# Substitutions in an antibody Fv against a helix-turn-helix transcriptional regulator

Target, a helix-turn-helix transcriptional regulator or one domain of it: MVFDLMELKLQRVKNGYTQKDMGKLLEISPSTYNKKENGETKISIEEFANIIDIFGLKDANIFFKQSVDKKQQKKGEI

Starting Fv: VH: EVQLQQSGPELVKPGASVKMSCKASGYDFSLYPIHWNKQSHGKSLEWIGYIMAINGNTGYNHKFKGKATLTVDKSSSTAYMDVRTLTSEDSAVYYCGREKFGALDYWGQGTTLTVSS VL: DVLMTQTPLSLPVSLGDQASISCRSSQTLDFLLGVNLLEWYLQKPGQSPKLLIYKASKRFSGVPDRFSGSGSGTDFTLKISRVEAEDLGVYYCFQSFAYPLTFGGGTKLEIK

Here is the predicted structure of the unmutated complex.
Amino acid sequence: MVFDLMELKLQRVKNGYTQKDMGKLLEISPSTYNKKENGETKISIEEFANIIDIFGLKDANIFFKQSVDKKQQKKGEI
Amino acid sequence: EVQLQQSGPELVKPGASVKMSCKASGYDFSLYPIHWNKQSHGKSLEWIGYIMAINGNTGYNHKFKGKATLTVDKSSSTAYMDVRTLTSEDSAVYYCGREKFGALDYWGQGTTLTVSS
Amino acid sequence: DVLMTQTPLSLPVSLGDQASISCRSSQTLDFLLGVNLLEWYLQKPGQSPKLLIYKASKRFSGVPDRFSGSGSGTDFTLKISRVEAEDLGVYYCFQSFAYPLTFGGGTKLEIK
């Protein structure tokens, strides 16, 4: 499974947050957030947990692309 | 300084409705969800639900669906909870709380609701 | 619903004692690789609850370092290394892992 950066952007836009808002919520610059959302820098485990919570979600499954064979199989890394 | 100022105590008759408020100050109201909790006298806290201040989306504890309705007014930085069809079992202190990363980091002072015949 | 069980229900102490409060969840609260979505609150008499600990072990701003949280998965502990009079009240654990969000039943810290 691969982390879906498009789903990250979709959830942010769907909830009405700008990249500036996300930066404020995560206590990073808007530029730093932009790089993470574009895949230029990594999202830490703690940052990801915070992002999931910002969107009001209680699982991370929508952010991982599923293989045809195994919908429950996850890559352990983010 | 982050503050949540709740509306004053309510004494109401069974069958009525009440709408209580939670006015936020000291932060950007639109960025943080508001949660509501119920505490019956001498008992633990019970989570009612949340509202996303940015877009008005809600989630409810199944026990409170149809009983409580959460709304926000971004222009006044105020969250509201409407509790309908009141019975004596609704008598409690109701708290609003601001969420940051799953935790309720700031709480209102509570609104006491007394439902009495 | 995730059941949160606190023990003890009442914890009488002398000032200066160490206090330890247990919280057990009916399912794991390990959301993501050791990030446990478990909070501790203190409700002093006549007051609203106040956040003490979030993500199982992180102290909220302004909370004295005599408070520490530990644990993972289903078993969590709040410790107070030296109880002061201002620490008296009811302690609640809270899981922010799964809807509906749920509190423990509370632990009353009181003077012997």

Numbering is sequential along each chain, and binder residues are marked VH or VL. All structures and binding effects are computed rather than measured, so they may be mistaken.

The site is largely helical and lies within target N15 to E27 and I45 to F64. At the start, CDR-H1 and CDR-H2 meet the first stretch around target Y17, VL lies along the second, and CDR-H3 reaches both.

## VH F101->R

Here VH F101->R lowers predicted binding. The CDR-H3 phenylalanine rests against target L25, N50 and I54, a partly hydrophobic patch that may suit a ring better than a charge. The arginine candidate cannot be placed reliably, so its contacts are unknown. Phenylalanine stays.

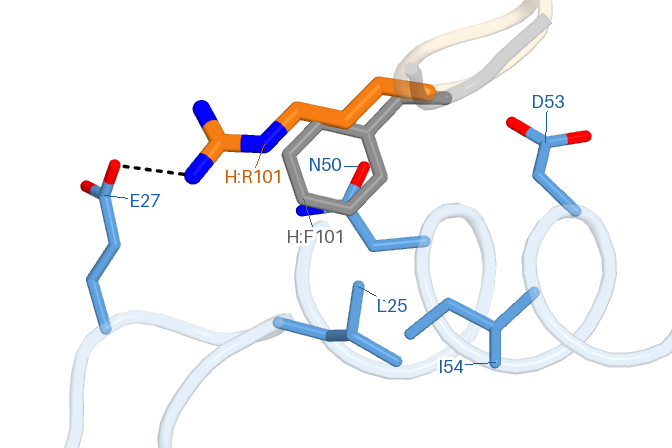
VH F101->R, with the old side chain in gray, the new one in orange, and target L25, E27, N50, D53 and I54 in blue. Throughout, dashed lines are the polar contacts of just the one model drawn; some don't hold up in repeat predictions, and the text doesn't count them.

## VH G102->S

Once VH G102->S is in the sequence, affinity is expected to be lower. This CDR-H3 glycine makes a backbone hydrogen bond to target D53. With serine, the modelled complex is too uncertain to show what causes the drop. The starting design remains the best so far.

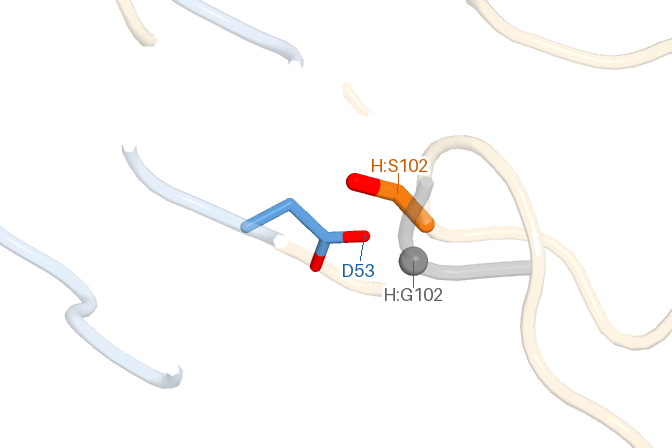
VH G102->S beside target D53.

## VL F97->V

The VL F97->V candidate is set against the best design so far, and its predicted binding is far superior. Both side chains at this CDR-L3 position only graze target K58, so direct contact does not explain the gain.

Elsewhere, VH N55 gains a hydrogen bond to target N15 and VL L32 meets target A49, while VH F101 leaves target L25. The smaller residue may let the loops settle differently. Valine is carried forward.

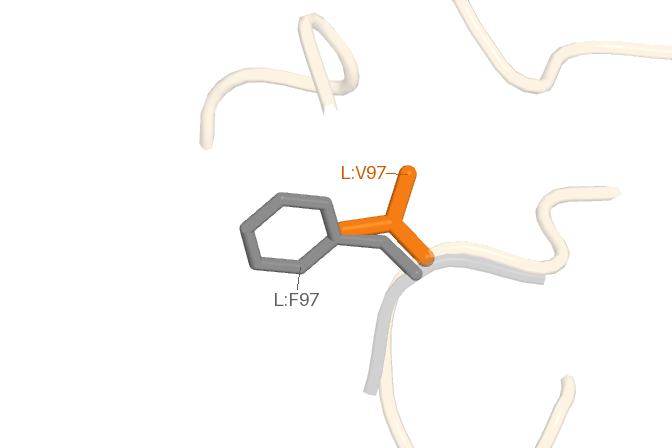
VL F97->V, with no target residue near enough to be drawn.

## VL V35->I

The modelled interaction of the VL V35->I candidate gains strength over the best design so far. Valine in CDR-L1 touches target A49, and isoleucine keeps that contact while also reaching target E46. Its extra carbon probably fills a little more space along the helix. The substitution is kept.

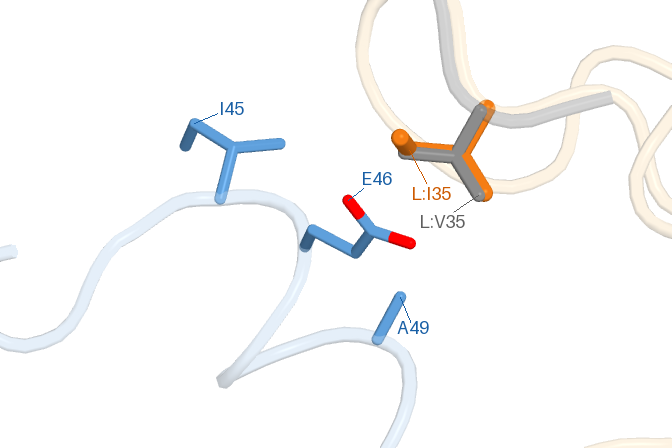
VL V35->I with target I45, E46 and A49.

## VH F101->S

Predicted affinity following VH F101->S decreases sharply from that of the best design so far. Serine preserves the backbone hydrogen bond to target D53 and forms a hydrogen bond to target N50, but the ring's packing against target N50 and I54 is gone. VL I35 also picks up target I45. The new contacts apparently cannot replace a broad aromatic surface, and serine is dropped.

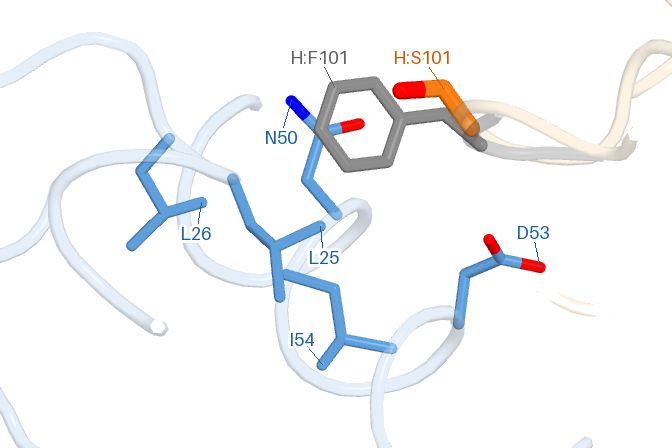
VH F101->S with target L25, L26, N50, D53 and I54.

## VL Y99->A

VL Y99->A is worth a look, because it greatly impairs computed binding. The CDR-L3 tyrosine lies against target K58, whereas alanine holds no lasting contact with the target.

The loss extends to CDR-H2, where VH M52 parts from target Y17 and VH N55 loses its hydrogen bonding to target N15. This suggests that tyrosine helps seat the whole Fv, and it is retained.

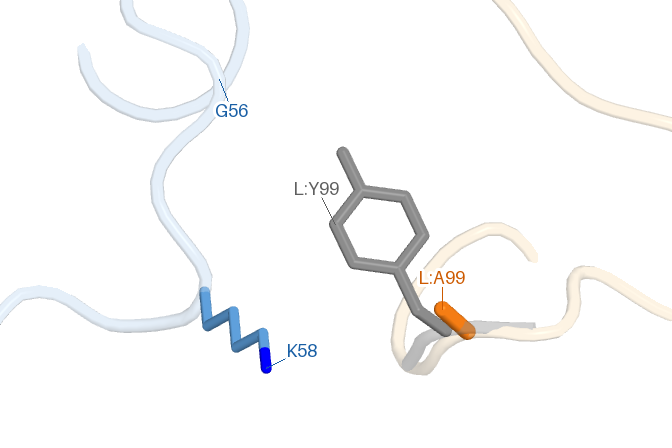
VL Y99->A with target G56 and K58.

## VH E99->N + VL L33->P

Here VH E99->N + VL L33->P raises predicted binding. In CDR-H3, glutamate puts a negative charge near the equally negative target D53, while neutral asparagine hydrogen bonds to it. In CDR-L1, leucine packs against target I45, which proline only brushes.

VH F101 also gains packing with target L26, as does VL K55 with target E46, and VL I35 loses target A49. Relief of charge repulsion is a plausible cause, but neither substitution is tested alone. Both are carried forward.

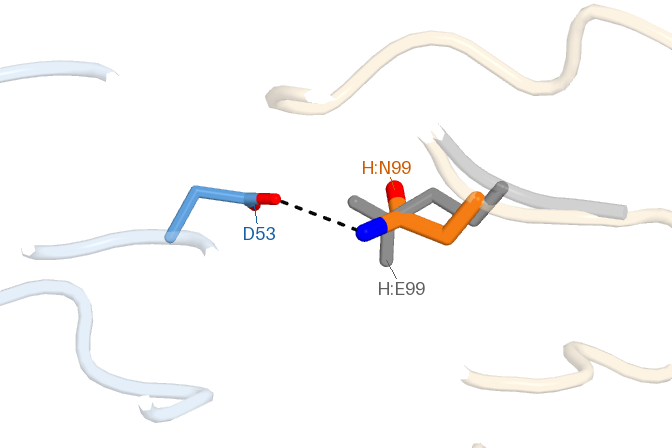
VH E99->N beside target D53.

## VH P33->I

With VH P33->I in the sequence, affinity is predicted to be higher. The CDR-H1 proline has no consistent target contact, while isoleucine lightly touches target D53, I54 and G56. VH L31 adds a backbone hydrogen bond to target Y17, and VH M52 reaches target N15. Replacing the rigid proline may help these neighbors fit. This becomes the best design so far.

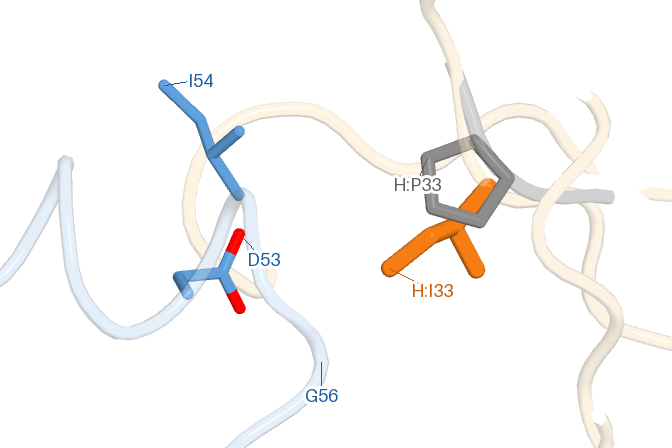
VH P33->I with target D53, I54 and G56.

## VH G102->I

Set against the best design so far, the VH G102->I candidate is about equal in computed binding. Isoleucine trades glycine's backbone hydrogen bond to target D53 for packing against target A49, N50 and D53.

VH F101 gains target E27 but loses target I54 and its own backbone bond to target D53, and VL I35 leaves target I45. Gains and losses seem to cancel, and glycine stays.

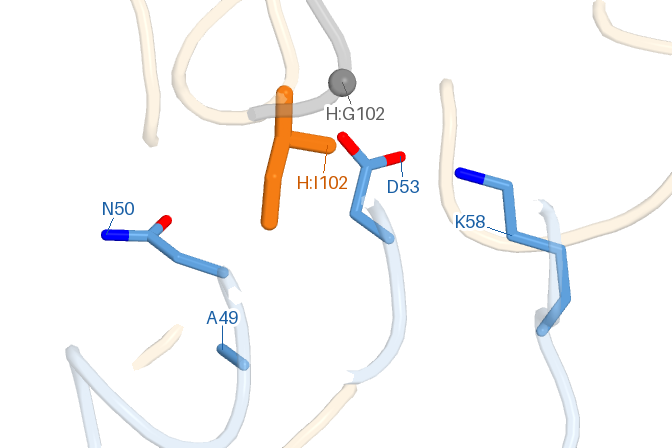
VH G102->I with target A49, N50, D53 and K58.

## VH G102->S, revisited

The modelled interaction of this VH G102->S candidate roughly keeps the strength of the best design so far. Serine retains the backbone hydrogen bond to target D53, while VH F101 exchanges target L26 and I54 for target E27. The same substitution is unfavorable in the starting design, so its effect appears to depend on the surrounding sequence. It is not adopted.

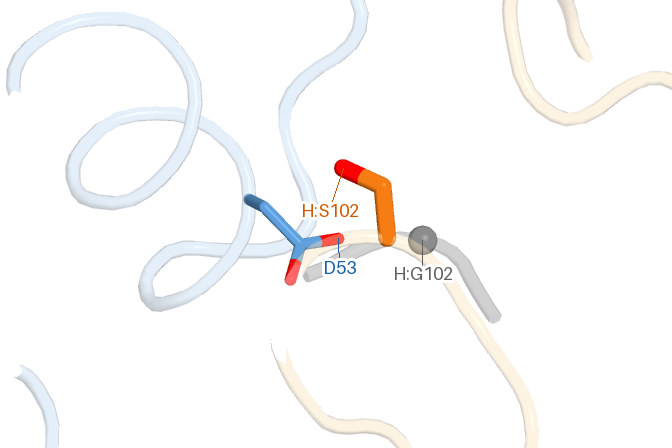
VH G102->S next to target D53.

## VH F101->Y

Predicted affinity following VH F101->Y is maintained at about the level of the best design so far. Tyrosine keeps the packing against target N50 and the backbone bond to target D53. It gives up target L26 and I54 but hydrogen bonds to the backbone of target L25. Taken with arginine and serine, this points to a preference for an aromatic ring. Phenylalanine remains.

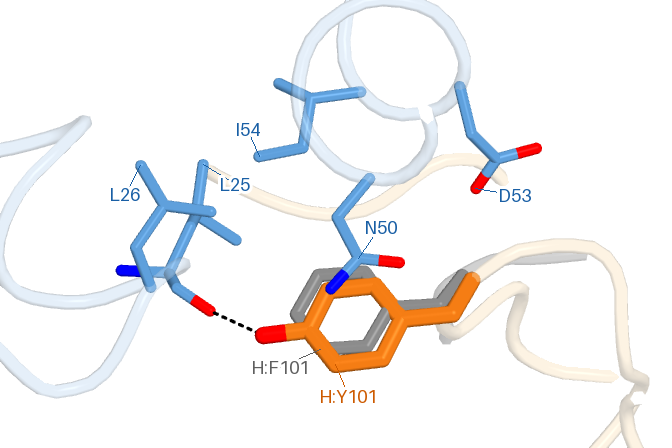
VH F101->Y with target L25, L26, N50, D53 and I54.

## VL Y99->Q

VL Y99->Q deserves a look, because it impairs predicted binding. Tyrosine by now lies against target G56 and K58 and hydrogen bonds to the target G56 backbone. Glutamine keeps only the contact with target K58. That remnant may explain why the penalty is milder than for alanine, though the backgrounds differ. Tyrosine is kept.

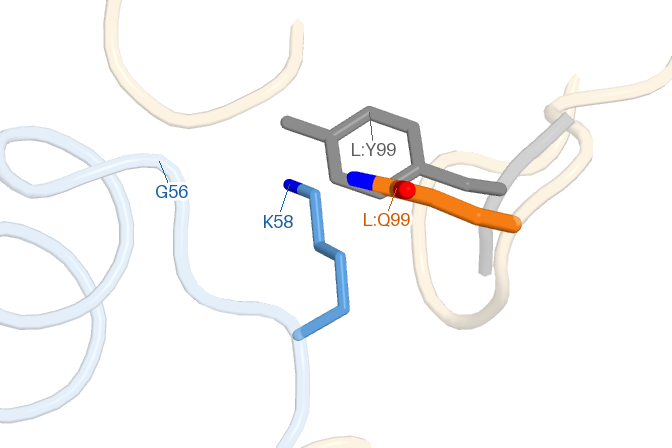
VL Y99->Q with target G56 and K58.

## VL F31->Y

Here VL F31->Y keeps computed binding about steady. The CDR-L1 phenylalanine sits among target A49, I52, K58 and A60. Tyrosine holds on to target A49 and K58 and adds a hydrogen bond to the latter's backbone. Nearby, VL L32 loses target F48 and VL I35 loses target I45. The polar bond probably just offsets the lost packing, and the candidate is set aside.

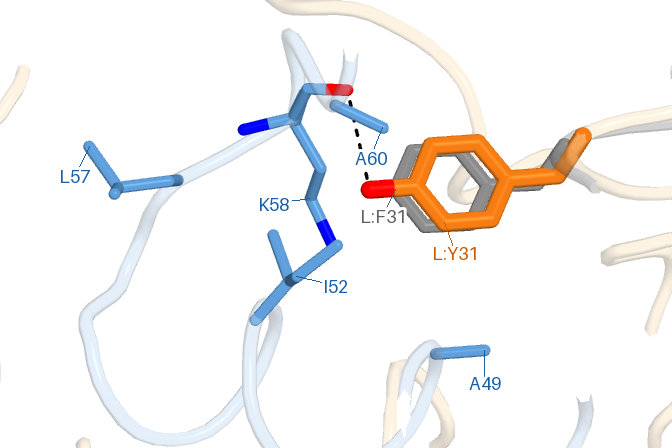
VL F31->Y with target A49, I52, L57, K58 and A60.

## VL A98->Q

Once VL A98->Q is in the sequence, expected affinity is essentially unchanged. Alanine and glutamine alike only skim target K58 from CDR-L3, so the longer side chain seems to find no useful partner. Alanine stays.

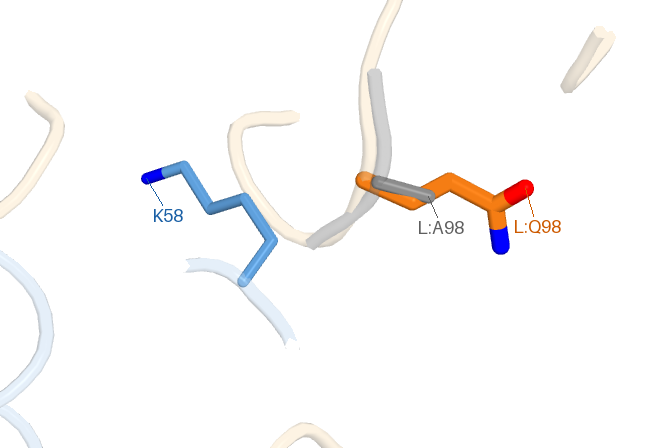
VL A98->Q beside target K58.

## VH M52->E

The VH M52->E candidate is compared with the best design so far, and its predicted binding is far inferior. The CDR-H2 methionine nestles against target N15, Y17 and F55. No dependable pose emerges for glutamate, but burying a charge beside aromatic rings would plausibly be costly. Methionine is retained.

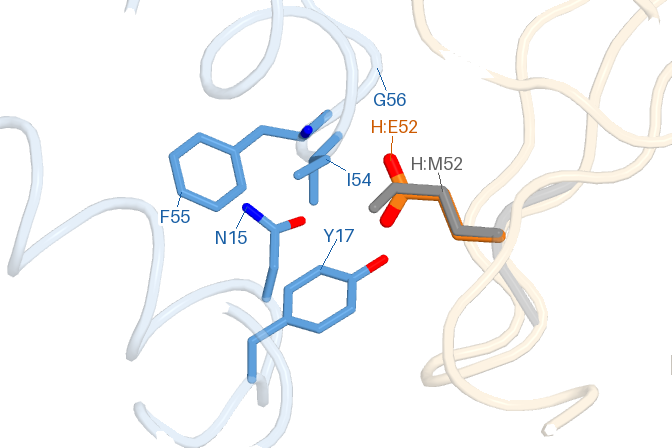
VH M52->E laid onto the earlier design's pose, with target N15, Y17, I54, F55 and G56.

## The resulting design

Best design overall: VH: EVQLQQSGPELVKPGASVKMSCKASGYDFSLYIIHWNKQSHGKSLEWIGYIMAINGNTGYNHKFKGKATLTVDKSSSTAYMDVRTLTSEDSAVYYCGRNKFGALDYWGQGTTLTVSS VL: DVLMTQTPLSLPVSLGDQASISCRSSQTLDFLPGINLLEWYLQKPGQSPKLLIYKASKRFSGVPDRFSGSGSGTDFTLKISRVEAEDLGVYYCFQSVAYPLTFGGGTKLEIK

It carries VH P33->I + VH E99->N + VL L33->P + VL V35->I + VL F97->V. Its predicted binding is far better than that of the start, and its interface is modelled with confidence.

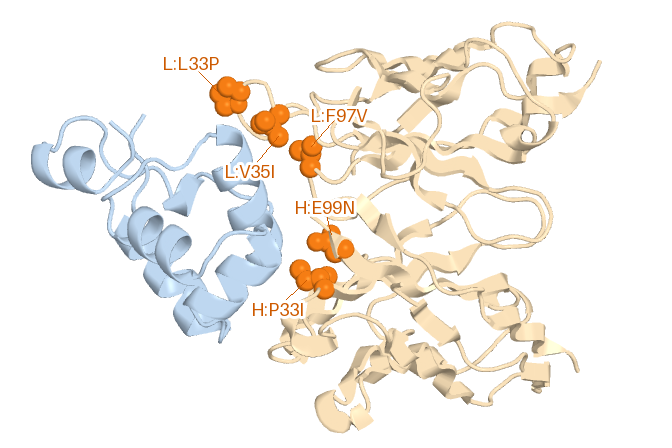
The whole final complex, with the target in pale blue, the binder in pale orange and the substituted side chains as orange spheres.

## What this target wants from a binder

The predictions favor an aromatic ring at VH 101 against target N50, tyrosine at VL 99 against target G56 and K58, and methionine at VH 52 beside target Y17 and F55. Near target D53 they favor a neutral hydrogen bond partner at VH 99, though this is tested only together with VL P33.

Around these positions, the models prefer branched hydrophobic residues: isoleucine at VH 33 and VL 35, and valine over phenylalanine at VL 97. VL 31 accepts phenylalanine or tyrosine. Left unvaried are the packing of VH L31 and VL L32, the hydrogen bonding of VH N55, and the salt bridges from VH D28 to target K24, VH K100 to target E27, and VL K55 and VL K58 to target E46.

The predictions argue against serine or arginine at VH 101, alanine or glutamine at VL 99, and glutamate at VH 52. They show no benefit from the larger side chains tried at VH 102 and VL 98.